# Designing a minibinder against epoxyqueuosine reductase QueH

The target is epoxyqueuosine reductase QueH from an unclassified actinomycetote, and the binder is a minibinder of 82 residues.

Target sequence: MGTLSNNKVKALKKKMLLHTCCANCVLYPVSILSPDYDITLFFYNPNIQPEYEYQKRLESVKSAASSLNISLIVPDYHPEEFNILASPFKDEPEGGKRCGICFELRLSETAKYAAKNNFDIFGTTLTVSPHKNSQIINNAGRQISGKYHIDFYIADFKKQDGFKKTMQLSGKMGIYRQNYCGCIYSIRDRILPG

Starting binder sequence: QNLSSYEVRKLLSKLGKEFVEGKEVKINYDGTLTLGDPEDPDAEKVDLKEYLKEKYQKKYNLTDDDVDRFFDFVMSHYLGRI

Here is the predicted structure of the unmutated complex.
């Protein structure tokens, strides 16, 4: 089987734009998706603040993408886009309305980019997190899919021990350990290991 | 039920914080819990989910899904949030 056959197989895979917020949440979903999809990661996370934390997570994602030999797209960092939308809901608990707005913001930009740039489908690794409601994320993805006319991959990556598998992979790779979702309003609910 | 059950989430988050802050608790990336001194090579390792289920499920009337979520919270609070 020659090089030409392998190139044709790769060209026949659907192109997926996969939103990710961190390197930890890339490893397991990519292992599930890569047999069927040609994956490009999309690191659009204006919610992650301060900028120092954003850069640490971005560098970790760059390292993971390089190790997995996966393309990575990084839009410009504009945290004011999140701050304008989120500040009226600063007192909402994590998992409430602020988080729903945050998911919609990030998924909408992913869908717009995917539709404009010849991707077949978009998805997100956000459902790996036990702190994020997969029903809210997937409902937003379905509505955004309709709005921008691009398929959305519906998944709950924490199921079948997906978060445990994610942490096992993270430990093997020595990935930067995070202690809050990235949103400054969520810091107050965080616990540090004793 | 679903993740919109605010009271259950608050309870599991509180219990997870208390568990992680316990003395000599070491949670491993493979989902095991090391009991006692984590620097002791003879320290016992147990399955974390089964440990949490035994201690908390009946006490707090948790469903199996609640236990799965609780396990993930404990692992996340100790090993890293995403």
């Amino acid at each position: 089987m020659g090089t030409l056959s392998n190139n044709k197989v790769k060209a026949l895979k659907k192109k997926m734009l996969l939103h990710t917020c961190c390197a930890n949440c890339v490893l397991y979903p990519v292992s599930i998706l890569s047999p069927d999809y040609d994956i490009t990661l999309f690191f659009y996370n204006p919610n992650i603040q301060p900028e120092y934390e954003y850069q640490k997570r971005l560098e970790s994602v760059k390292s993971a993408a390089s190790s997995l030999n996966i393309s990575l797209i990084v839009p410009d960092y504009h945290p004011e886009e999140f701050n304008i939308l989120a500040s009226p809901f600063k007192d909402e608990p994590e998992g409430g309305k602020r988080c729903g707005i945050c998911f919609e913001l990030r998924l909408s930009e992913t869908a717009k980019y995917a539709a404009k740039n010849n991707f077949d489908i978009f998805g997100t690794t956000l459902t790996v997190s036990p702190h994020k409601n997969s029903q809210i994320i997937n409902n937003a993805g379905r509505q955004i899919s309709g709005k921008y006319h691009i398929d959305f991959y519906i998944a709950d990556f924490k199921k079948q021990d997906g978060f445990k598998k994610t942490m096992q992979l993270s430990g093997k790779m020595g990935i930067y350990r995070q202690n809050y979702c990235g949103c400054i309003y969520s810091i107050r609910d965080r616990i540090l290991p004793g | 039920q679903n993740l919109s059950s605010y009271e259950v989430r608050k309870l599991l988050s509180k219990l997870g914080k208390e568990f992680v802050e316990g003395k000599e608790v070491k949670i491993n990336y493979d989902g095991t819990l090391t009991l006692g001194d984590p620097e002791d090579p003879d320290a016992e390792k147990v399955d974390l989910k089964e440990y949490l289920k035994e201690k908390y499920q009946k006490k707090y009337n948790l469903t199996d899904d609640d236990v799965d979520r609780f396990f993930d919270f404990v692992m996340s609070h100790y090993l890293g949030r995403i």

Nothing here was tested at the bench: the structures and every verdict on binding are a model's predictions.

## F73M

With F to M at position 73 in place, the binder was predicted to outbind the starting design, so M73 was carried forward. F73 sits on the binder's third helix, where its ring lay against the target's P130 and H131. M73 covered the same two residues. The nearby binder residue R69 also picked up a side-chain hydrogen bond to the backbone of target P130. A plausible reading is that methionine, flexible and still greasy, kept the apolar contact while its neighbor found a polar one.

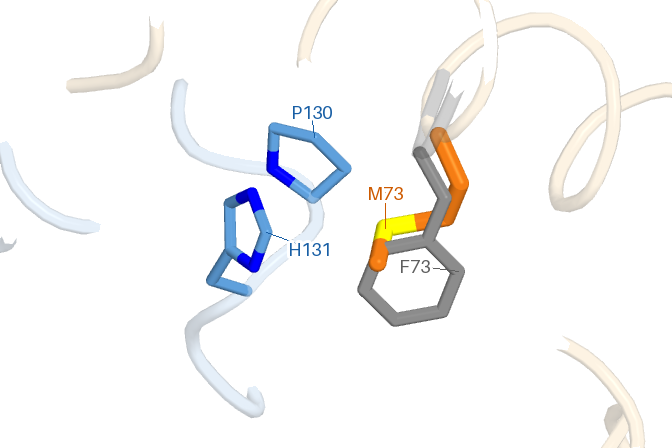
Close-up of F73M, with the old side chain in gray, the new one in orange and the target's P130 and H131 in blue. Each close-up shows one of several predicted models, with close polar atoms joined by dashes; the text goes by what most predictions agree on, which may be fewer bonds.

## D30Q, D72T and R81M

As a variant of the incumbent, the candidate combining D to Q at position 30, D to T at position 72 and R to M at position 81 was predicted to be a far weaker binder, and the incumbent stayed. In the incumbent, D30, in a loop, made a backbone hydrogen bond to target Q168. D72, on helix 3, lay against target P130 and F163. R81, near the C-terminus, formed a salt bridge with target E94, touched H131, N179 and Y180, and shared backbone hydrogen bonds with Q178. The model could not place the new candidate reliably, so its contacts can't be read. Methionine has no charge to offer E94, which may have contributed, but the three substitutions can't be separated.

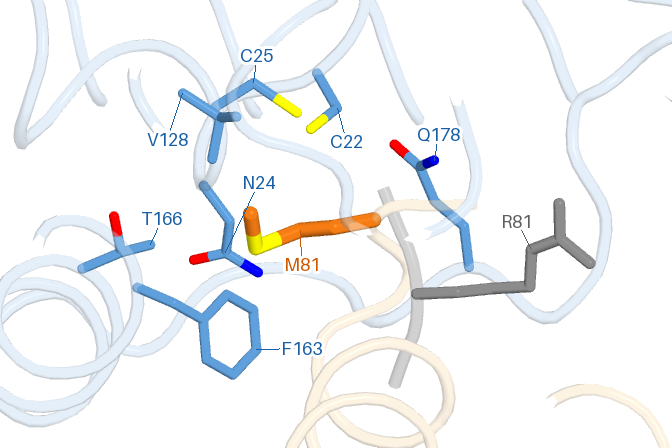
Close-up of R81M, with target residues C22, N24, C25, V128, F163, T166 and Q178.

## K49R

Applied to this binder, K to R at position 49 was predicted to be neutral for binding the target, and the incumbent kept its lysine. Position 49 is on helix 2, where K49 formed a salt bridge with target D161. R49 formed the same one, as expected when one positive side chain replaces another. The backbone hydrogen bond from binder D30 to target Q168 disappeared from the model, with no clear effect on the prediction.

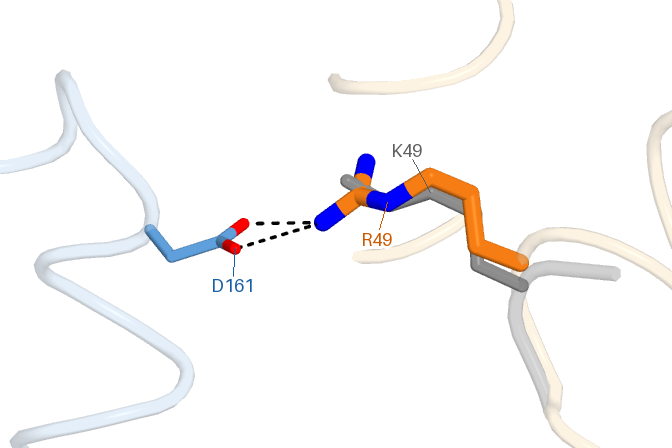
Close-up of K49R, with target residue D161.

## Y29F, D47P and L79A

With Y to F at position 29, D to P at position 47 and L to A at position 79, predicted binding weakened sharply, and the incumbent was retained. Y29, in a loop, had rested on target M167 and G171. D47, in a short strand, only grazed K164, and L79, on helix 3, made a backbone hydrogen bond to target R177. The candidate had no dependable predicted pose, so the fate of these contacts is unknown. Proline restricts the backbone and could have disturbed the strand, but the blame can't be assigned among the three.

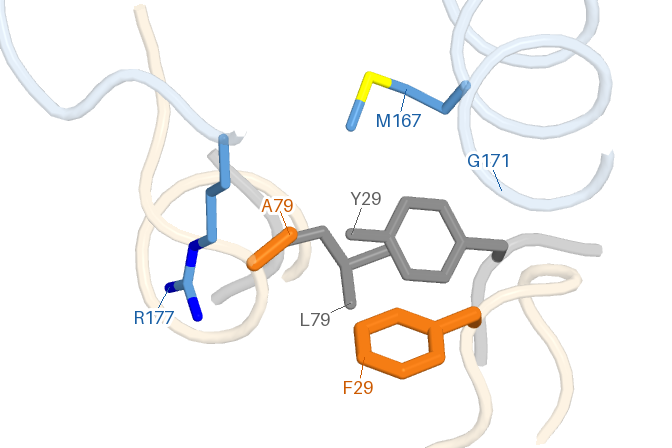
Close-up of Y29F and L79A, the variant laid onto the earlier design's pose, with target residues M167, G171 and R177.

## S5Q

Here's my read on S to Q at position 5: probably no real difference in affinity, going by the prediction, and the incumbent kept S5. This residue lies on helix 1 and had no lasting contact with the target. The longer Q5 reached only the fringe of target E94. Elsewhere, binder R81 gained a contact with target C181. Such a slight new touch fits a neutral result.

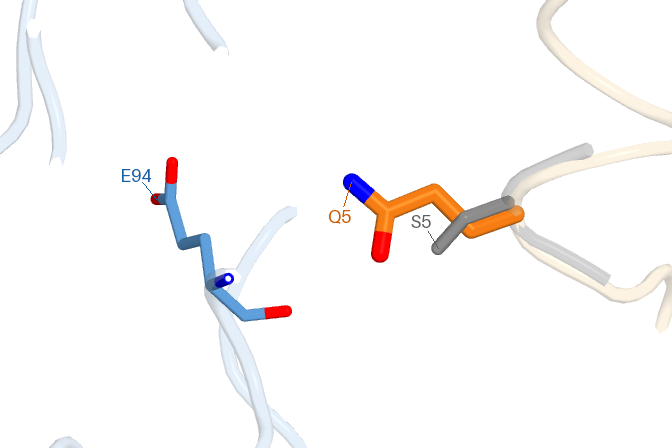
Close-up of S5Q, with target residue E94.

## R69K

R to K at position 69, within the binding region of the binder, was predicted to disfavor binding to the target, so R69 stayed. In the incumbent, this helix 3 side chain made a hydrogen bond to the backbone of target P130. K69 held no stable contact there, and binder I82 also lost its touch on target C25. Lysine keeps the positive charge but has fewer hydrogen-bonding groups than arginine, so charge alone probably doesn't suffice at this spot.

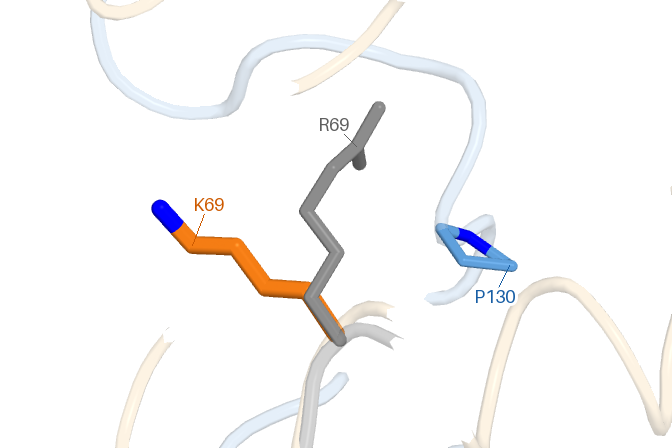
Close-up of R69K, with target residue P130.

## S5Q, R81H and I82L

With S to Q at position 5, R to H at position 81 and I to L at position 82 in place, the binder was predicted to outbind the incumbent, and all three substitutions were carried forward. Q5 found no firm contact. H81 exchanged the salt bridge with target E94 for a hydrogen bond, still touched H131, N179 and Y180, added C181, and kept paired backbone hydrogen bonds with Q178. L82 remained against target N24, C25 and F163 and kept a backbone hydrogen bond to K132, but gave up contacts with C22, V128 and S129.

The contact list is not plainly richer, so it doesn't explain the gain. S5Q had looked neutral alone, which points toward positions 81 and 82 or the combination, without settling which.

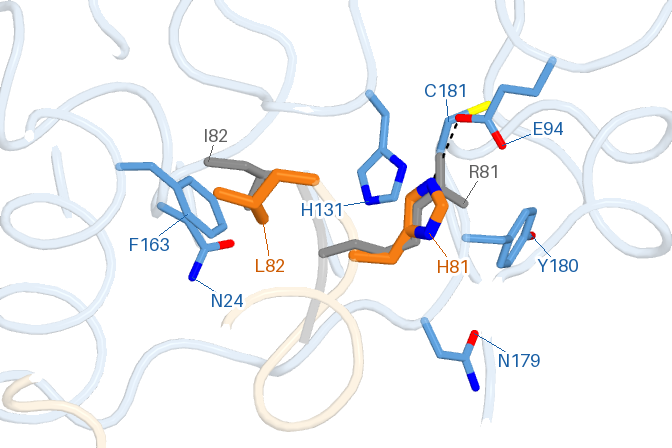
Close-up of R81H and I82L, with target residues N24, E94, H131, F163, N179, Y180 and C181.

## D30E, D72I and S76A

As a variant of the incumbent, the candidate with D to E at position 30, D to I at position 72 and S to A at position 76 was predicted to be a much weaker binder, and none of its changes was kept. Before the change, D30 made its backbone hydrogen bond to target Q168, and D72 lay against P130 and F163. S76, also on helix 3, made a hydrogen bond to target H131 and touched F163. No trustworthy pose emerged for the candidate. Alanine lacks the hydroxyl that S76 offered H131, a possible part of the loss, though the other two changes may matter as much.

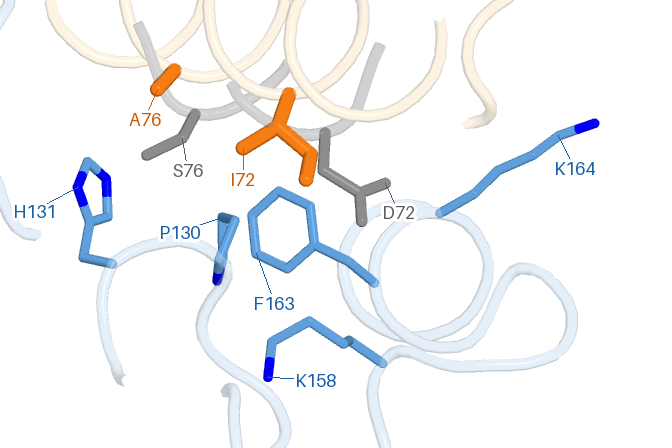
Close-up of D72I and S76A, the variant laid onto the earlier design's pose, with target residues P130, H131, K158, F163 and K164.

## V20S, I27V and K49R

Applied to this binder, the set of V to S at position 20, I to V at position 27 and K to R at position 49 was predicted to be beneficial for binding the target, and all three entered the incumbent. Neither V20, on helix 1, nor I27, in the first strand, touched the target before or after. R49 kept the salt bridge with target D161, although it also sat near the like-charged K164. Q5 now made a side-chain hydrogen bond to the backbone of target E94, while D30 lost its backbone bond to Q168.

The new Q5 bond may have helped. K49R had been neutral alone in an earlier background, so the gain can't be pinned on it, and the contacts leave the roles of S20 and V27 open.

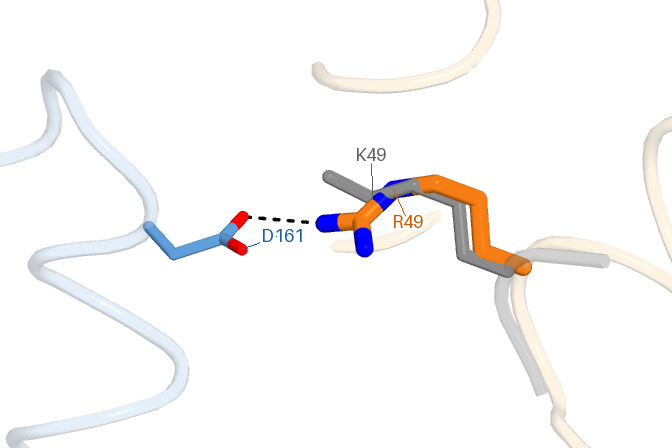
Close-up of K49R, with target residue D161.

## R9E, D72F and L82E

With R to E at position 9, D to F at position 72 and L to E at position 82, predicted binding weakened by a wide margin, so the incumbent stood. R9, on helix 1, had made a side-chain hydrogen bond to the backbone of target D189 and lain along I191. D72 was against P130 and F163. L82 filled a spot beside N24, C25 and F163, with backbone hydrogen bonds to S129 and K132. The model gave no reliable pose for the candidate. Placing a negative charge where leucine met largely apolar surroundings is a likely handicap, but the trio can't be untangled.

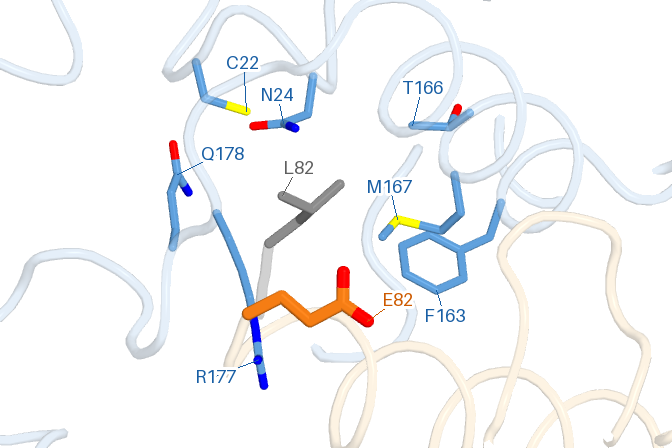
Close-up of L82E, the variant laid onto the earlier design's pose, with target residues C22, N24, F163, T166, M167, R177 and Q178.

## L12V, D30S and L82N

Here's my read on L to V at position 12, D to S at position 30 and L to N at position 82: probably a large loss in affinity, as predicted, and the incumbent was unchanged. L12, on helix 1, had touched target I191, and V12 did not. S30 gained a backbone hydrogen bond to K164. N82 gave up N24, C25 and F163 for a hydrogen bond to H131.

The whole binder also shifted on the target. Y29 gained a contact with Q168, but the hydrogen bonds from Q5 to E94, R69 to P130 and Y78 to R177 vanished. Polar asparagine is a poor substitute for leucine's apolar contacts, which may have helped unseat the binder, though no single change can be held responsible.

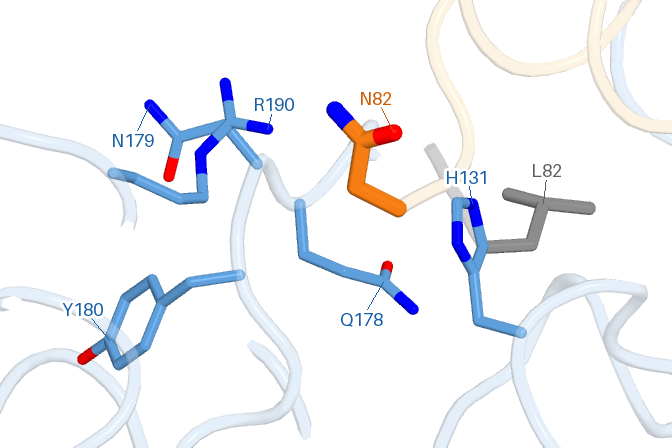
Close-up of L82N, the old binder laid onto the new pose, with target residues H131, Q178, N179, Y180 and R190.

## M73A

M to A at position 73, within the binding region of the binder, was predicted to strongly disfavor binding to the target, and M73 remained. The methionine had covered target P130 and H131. A73 reached neither, and R69 lost its hydrogen bond to the backbone of P130. Alanine is probably just too short to fill this space.

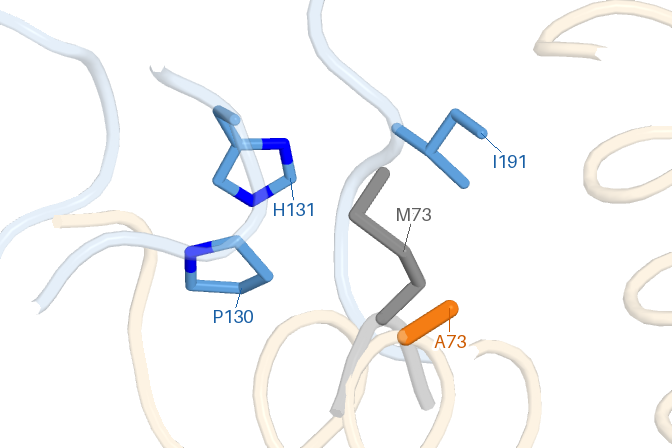
Close-up of M73A, with target residues P130, H131 and I191.

## F71Y

With F to Y at position 71 in place, the binder was predicted to underperform the incumbent badly, so F71 was kept. This helix 3 residue lay against target K164, and Y71 did the same. The substitution adds only a hydroxyl to the ring, and the listed contacts don't show why that should cost so much.

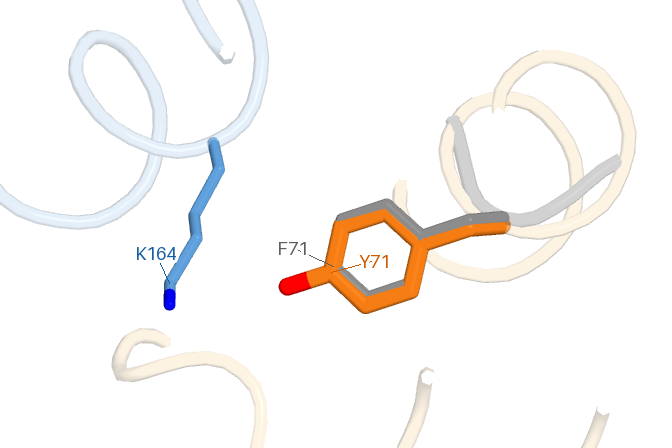
Close-up of F71Y, with target residue K164.

## Y29T, M75I and H77K

As a variant of the incumbent, the candidate carrying Y to T at position 29, M to I at position 75 and H to K at position 77 was predicted to be a far weaker binder, and the incumbent held. Y29 had rested on target M167 and G171, and M75, on helix 3, on F163 and M167. H77 made a side-chain hydrogen bond to the backbone of I191 and touched I191, L192 and P193. The candidate's pose was too uncertain to compare. Threonine is much smaller than tyrosine and has no ring, so lost coverage at position 29 is one possible cause among three.

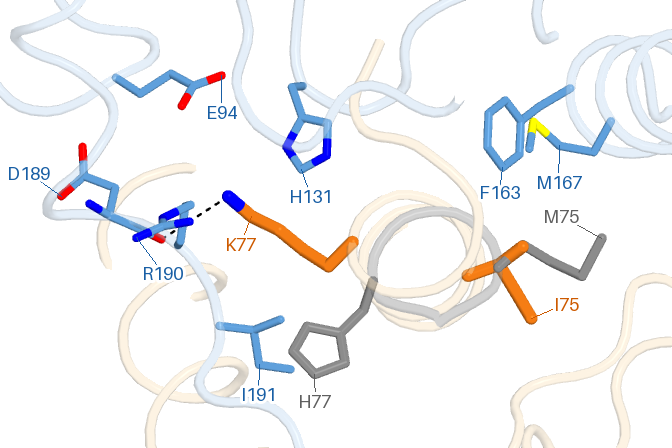
Close-up of M75I and H77K, with target residues E94, H131, F163, M167, D189, R190 and I191.

## Y29F, R69Q and M73R

Applied to this binder, the set of Y to F at position 29, R to Q at position 69 and M to R at position 73 was predicted to be severely detrimental to binding the target, and the incumbent was left as it was. F29 still covered target M167 and G171. R73 still touched P130 and H131 and added a hydrogen bond to H131. H81 and L82 gained contacts with C181 and S129 respectively. Q69, however, lost the hydrogen bond to the backbone of P130. That loss may matter, since R69K also removed it and was predicted to be worse, but the set doesn't isolate it.

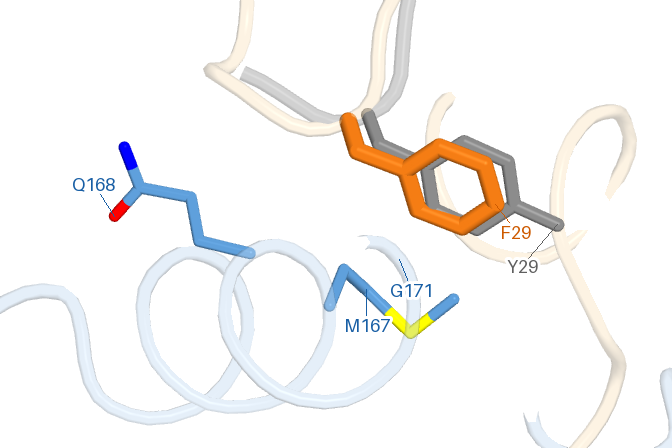
Close-up of Y29F, with target residues M167, Q168 and G171.

## The final design

The best design overall carries S5Q, V20S, I27V, K49R, F73M, R81H and I82L, and is predicted to bind far better than the starting design.

Final binder sequence: QNLSQYEVRKLLSKLGKEFSEGKEVKVNYDGTLTLGDPEDPDAEKVDLREYLKEKYQKKYNLTDDDVDRFFDMVMSHYLGHL

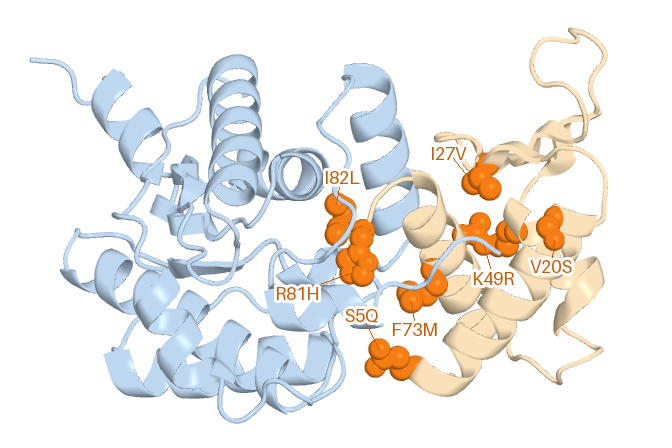
The whole final complex, with the target in pale blue, the binder in pale orange and the side chains that differ from the start as orange spheres.

## What this target wants from a binder

The predictions favor a third helix that sets apolar side chains against the target's P130, H131, F163 and M167, with a few well-placed polar groups among them. The clearest lessons come from single substitutions. Position 73 wants a long, flexible apolar residue: methionine was favored over phenylalanine, and alanine was far worse. Position 69 wants arginine, whose side chain reaches the backbone of P130; lysine did not replace it. Position 71 wants phenylalanine, and even tyrosine should be avoided. Position 49 needs a positive charge facing D161, and lysine or arginine will serve.

Other lessons are less certain because edits came together. At position 82, isoleucine and leucine both appeared in good designs, while glutamate and asparagine appeared only in poor ones, so an apolar residue looks safer. Histidine at 81 was compatible with improvement, and methionine there came with a large loss. Every replacement tried for D72 (threonine, isoleucine, phenylalanine) belonged to a failing set, so keeping aspartate is prudent. The same caution covers R9, L12, Y29, M75, S76 and H77, which all touch the target in the final model. Glutamine at position 5 is optional: neutral alone, but able to reach the backbone of E94 in the final design.